Substitutions in a minibinder against a phage tail assembly protein

The target is a phage tail assembly protein with this sequence: MKLSLPEIREESFEVKTSIKNIKKMHAYQLELAKSQEKLASVQDGTLEELTKAIALDDMSVINNAEKFITEILGLNKKEVDKLQEFDRGQFMNLQSKLVLSLQGYDDDQIDTMFTEEVDSAEKKVQALKNEKSTTTIN

The starting design is a 65-residue minibinder: MDTDELFKKRFDIYLKIAKRFIKKHKGDPKGIAALRDLLEQVAANAPSPKARAEAKARLDKVFNQ

All structures and binding effects described here are predicted by computation, and none has been measured.

The first candidate carries D2E and Q65E, at opposite ends of the binder, and ranks about level with the start. Neither original residue has a lasting partner. The longer E2 reaches target Q103, while E65 remains free. The starting design stays the running best.

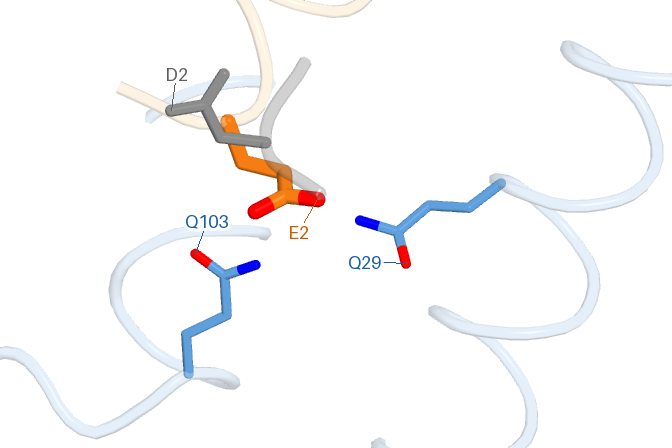
D2E is shown near target Q29 and Q103, with the old side chain gray, the new one orange and the target's residues blue. Each close-up shows one of several predicted models, with close polar atoms joined by dashes; a bond that most other predictions lack is treated as absent in the text.

F21Y in the binder's first helix and L38Q in its second are together predicted to improve binding. Tyrosine keeps phenylalanine's contact with target L47 and adds L50. Glutamine gives up target A55 but still lies against T51 and I54, and it hydrogen-bonds to the T51 backbone, which a leucine side chain cannot do. Either substitution could be responsible, and both enter the running best.

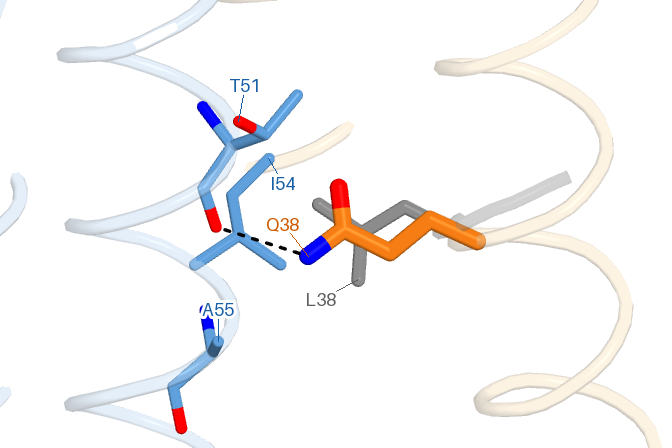
L38Q is shown with target T51, I54 and A55.

With R10K in the first helix, predicted affinity is lower. Arginine forms a salt bridge with target D57, hydrogen-bonds to the L32 backbone and rests against L32, Q36 and V61. Lysine keeps the bridge but trades the other partners for S35 and L39. Charge alone seems insufficient, perhaps because arginine's broad guanidinium group spans this site better. R10 is retained.

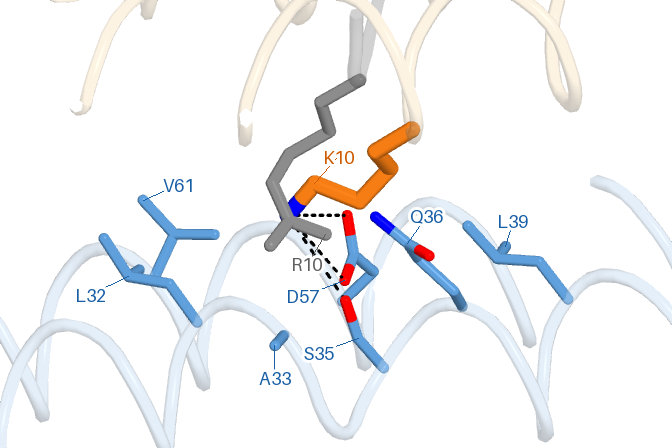
R10K is shown among target L32, S35, Q36, L39, D57 and V61.

Y21W enlarges the ring at binder position 21, and the candidate ranks lower than the running best. Tryptophan meets the same target leucines as tyrosine, L47 and L50, so the contacts do not explain the decline. Tyrosine stays.

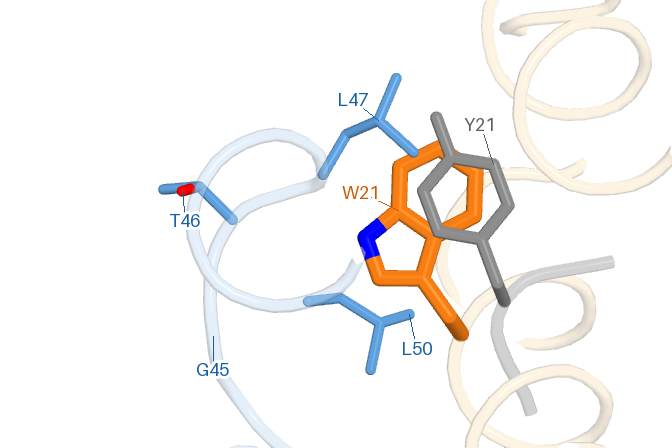
Y21W is shown beside target G45, T46, L47 and L50.

A candidate combining M1N at the amino terminus with Q38M is less likely to bind, by the model. Binder residue 1 exchanges a backbone hydrogen bond with target Q29 for contact with L100. M38 touches target T51, I54 and A55, as the original leucine did, but lacks glutamine's bond to the T51 backbone. Either missing hydrogen bond may matter, and neither substitution is kept.

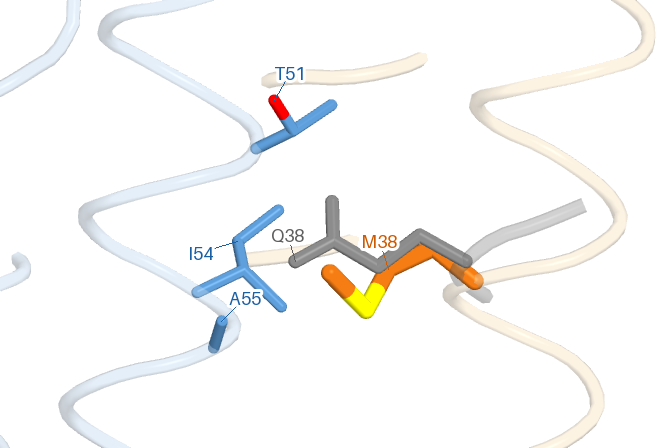
Q38M is shown with target T51, I54 and A55.

F7H, in the first helix, is computed to be strongly favorable. Phenylalanine has no consistent contact with the target, whereas histidine settles against L32 and M92. Nearby, binder M1 gains contact with target Q29, binder T3 hydrogen-bonds to that same residue, and binder L6 reaches target A33. The smaller, more polar ring may let this end of the helix seat more closely. H7 joins the running best.

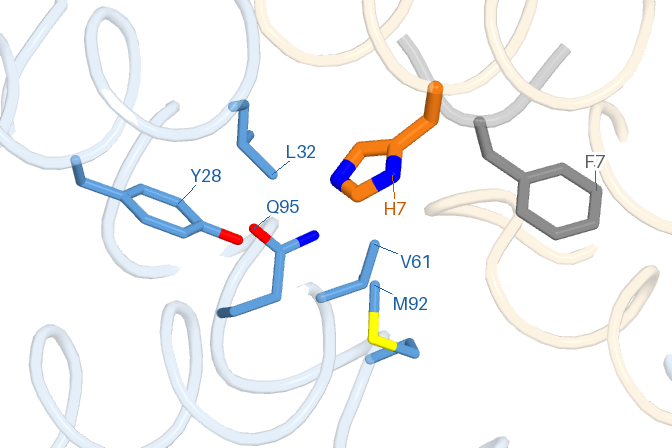
F7H is shown among target Y28, L32, V61, M92 and Q95.

Predicted affinity is much lower with Y14Q in the first helix and A34L in the second. Glutamine preserves tyrosine's hydrogen bond to target D57 and its contacts with L39 and I54, but no longer lies against D57. A34 only grazes target L47, and leucine finds no lasting partner. Loss of the aromatic surface is a plausible cause, although the two effects cannot be separated. Both substitutions are dropped.

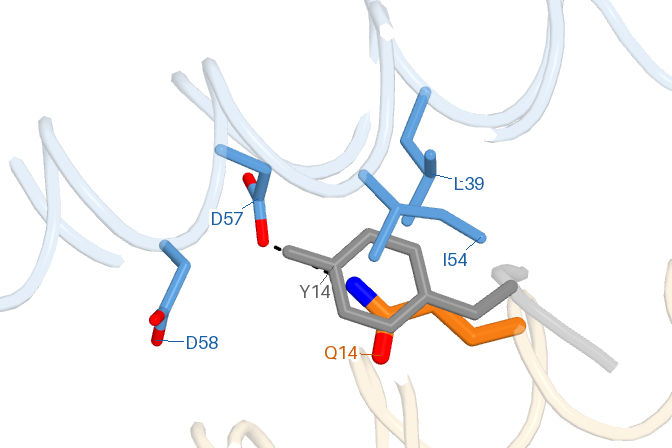
Y14Q is shown with target L39, I54, D57 and D58.

K24R, toward the end of the first helix, is predicted to impair binding severely. Both side chains form a salt bridge with target D44, so the local contacts offer no explanation. At the other end of the helix, however, binder M1 and T3 loosen their hold on target Q29, which hints at a cost paid far from the substitution. The running best is unchanged.

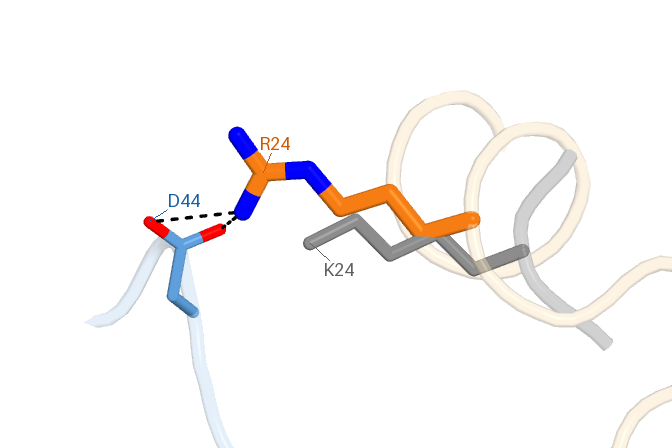
K24R is shown beside target D44.

Pairing K24R with N45V in the second helix gives a candidate that ranks lower than the running best. R24 again pairs with target D44. Valine stays against target R88 but cannot make asparagine's hydrogen bonds to D58 and R88. The binder also shifts, losing its bonds to target Q29. The decline is smaller than with K24R alone, so it cannot simply be blamed on valine. The pair is set aside.

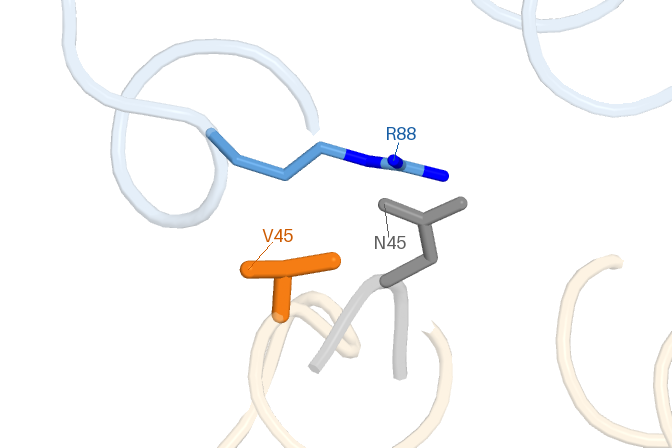
N45V is shown near target R88, with the old binder laid onto the new pose.

L6E and R10K, both in the first helix, are computed to be strongly unfavorable together. L6 nestles against target Q29, L32 and A33, a partly nonpolar patch that probably suits a carboxylate poorly, and glutamate only brushes A33 and Q36. Lysine again keeps the bridge to target D57 while losing the bond to the L32 backbone. Neither is carried forward.

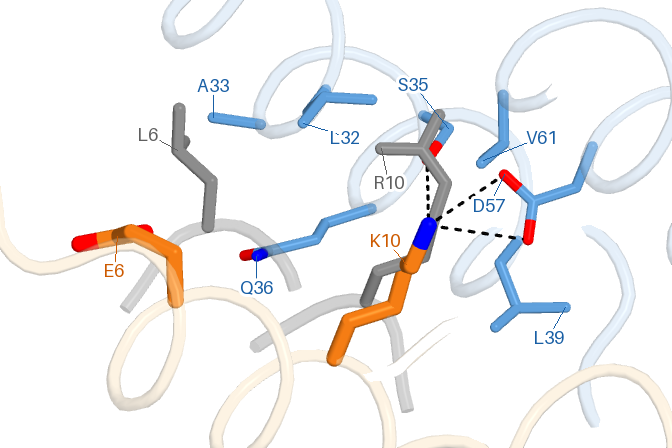
R10K and L6E are shown with target L32, A33, S35, Q36, L39 and D57.

With Q41E in the second helix and R52K in the third, the design is much less likely to bind, by the model. Q41 makes a backbone hydrogen bond with target R88, while R52 lies against target G89 and hydrogen-bonds to N93. Neither replacement holds a partner, and the binder shifts and loses its bonds to target Q29. One or both original residues may help set its orientation, and both remain.

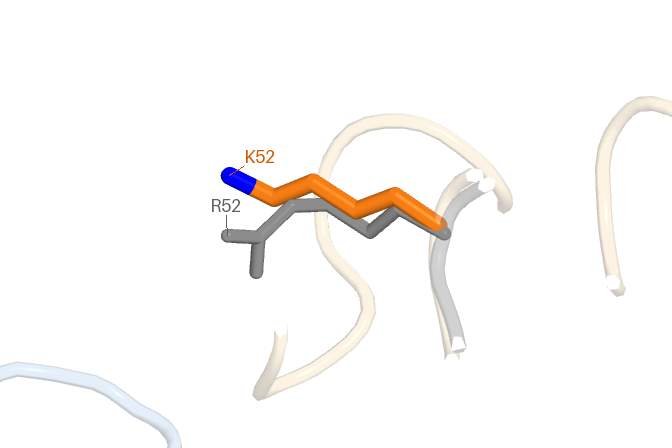
R52K is shown with the old binder laid onto the new pose and no target residue close enough to draw.

The candidate with L6Y and, in the third helix, P49I ranks far lower. Tyrosine keeps target Q29 and A33 but loses L32, as does the neighboring binder H7. Isoleucine leaves proline's partner, target F114, for E117 and V118. A poor fit of the bulky ring near L32 is one possible reason, though neither substitution is tested alone. Both are discarded.

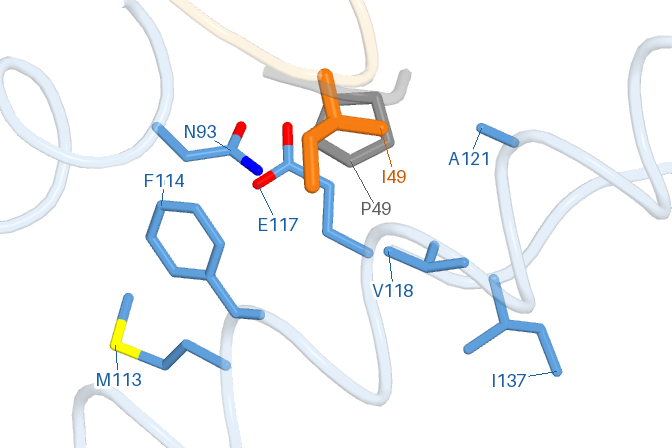
P49I is shown near target M113, F114, E117 and V118.

Combining R10K with R52K is predicted to impair binding greatly. K10 retains much of arginine's surroundings, including the bridge to target D57, but loses the backbone hydrogen bonds involving L32 and Q36. K52 merely skims target G89 and N93, without the hydrogen bond. At both sites lysine appears unable to reproduce arginine's reach and bonding geometry, and the running best keeps its arginines.

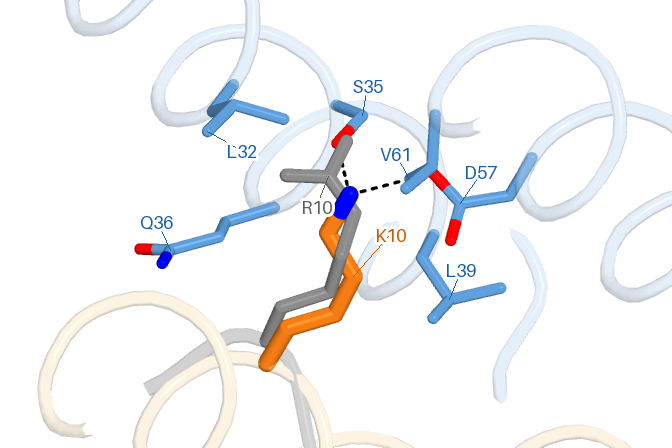
R10K is shown with target L32, S35, Q36, D57 and V61.

For R10S with Q41N, predicted affinity is far lower. N41 preserves the backbone bond with target R88 and also leans against it. Serine, short and uncharged, loses the whole arginine network and scarcely reaches target L39. This points to position 10 as the likelier cause, in keeping with the lysine results. Neither substitution is adopted.

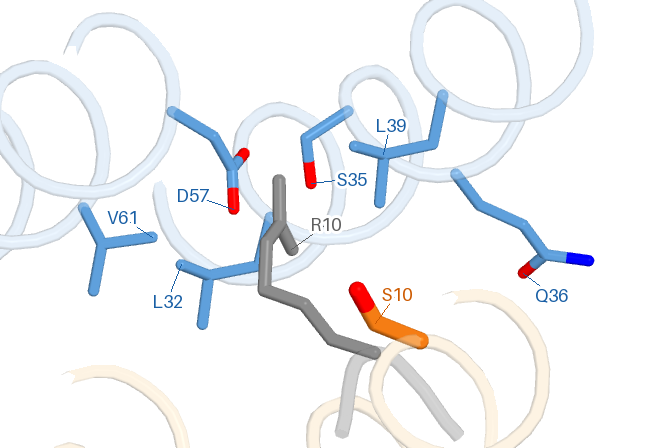
R10S is shown among target L32, S35, Q36, L39, D57 and V61.

P49Q leaves predicted affinity essentially unchanged. Proline's contact with target F114 disappears, and glutamine only brushes E117 and V118, suggesting that this contact contributes little. The running best keeps P49.

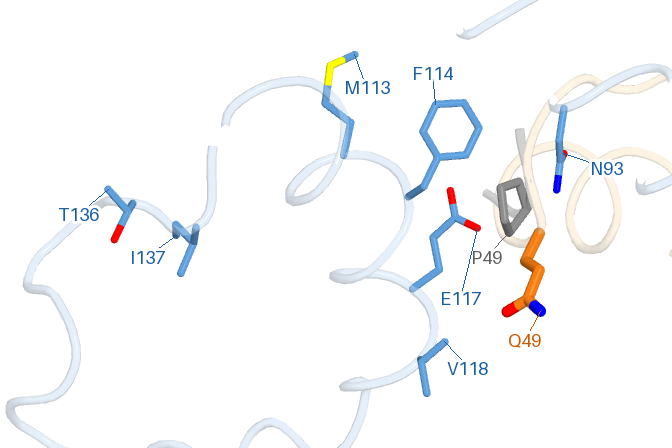
P49Q is shown near target M113, F114, E117 and V118.

K24R together with V42I, in the second helix, is computed to be favorable. Isoleucine rests against target D58 as valine does. R24 keeps the bridge to target D44 and now also hydrogen-bonds to the backbone of the Q43, D44 and G45 loop. Binder H7 gains a hydrogen bond to target Y28, and binder Y14 one to the D58 backbone, although R10 loses its bond to target S35. Since K24R alone ranks far lower, V42I makes the difference in this setting, perhaps by adjusting how the helices sit so that arginine can engage the loop. Its effect without R24 is unknown. Both are carried forward.

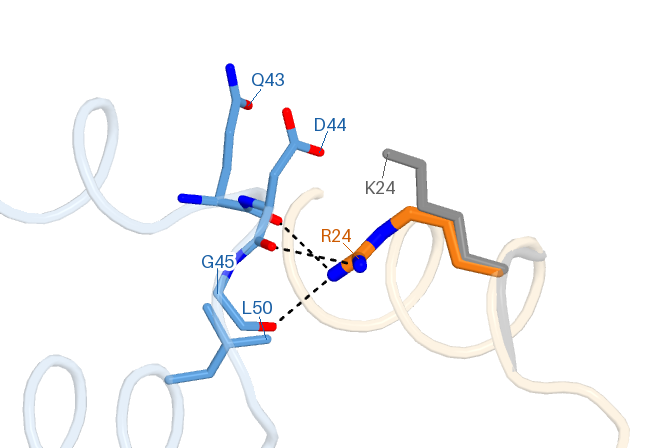
K24R is shown with target Q43, D44, G45 and L50.

The best design overall carries F7H, F21Y, K24R, L38Q and V42I. It ranks far higher than the start, and its interface is predicted with confidence. Its sequence is: MDTDELHKKRFDIYLKIAKRYIKRHKGDPKGIAALRDQLEQIAANAPSPKARAEAKARLDKVFNQ

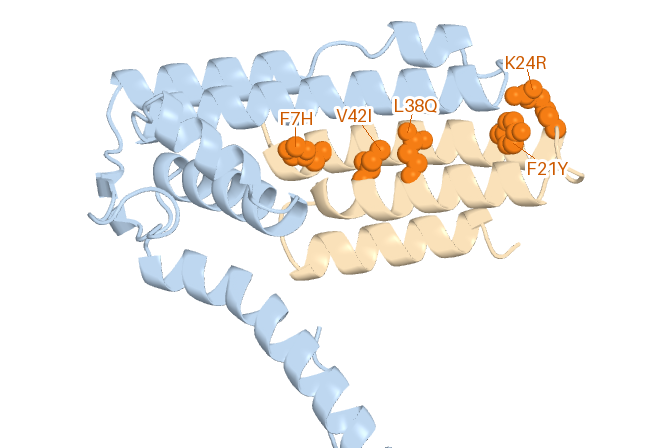
The whole final complex is shown with the target pale blue, the binder pale orange and the side chains that differ from the start as orange spheres.

The predictions favor a binder whose first helix carries most of the interface. The clearest preferences are for histidine at position 7, beside target Y28 and L32, and arginine at 10, linking target D57 to the L32 backbone. Paired substitutions also support leucine at 6 against target L32 and A33, tyrosine at 14 against L39, I54 and D57, and tyrosine at 21 against L47 and L50. Arginine at 24 suits the target's D44 loop, but is favored only alongside isoleucine at 42. On the other helices, the favored design offers hydrogen bonds from binder Q38 to target T51, from Q41 and N45 to target R88, and from R52 to target N93, though none is tested in isolation.

The model tolerates glutamate at binder positions 2 and 65 and glutamine at 49. It disfavors lysine at 10, tryptophan at 21 and K24R on its own, as well as combinations that put serine at 10, a charged or bulky residue at 6, glutamine at 14 or lysine at 52. Against this target, preserving a side chain's charge is not enough to preserve predicted affinity, and its shape and hydrogen bonds to the target backbone appear to matter too.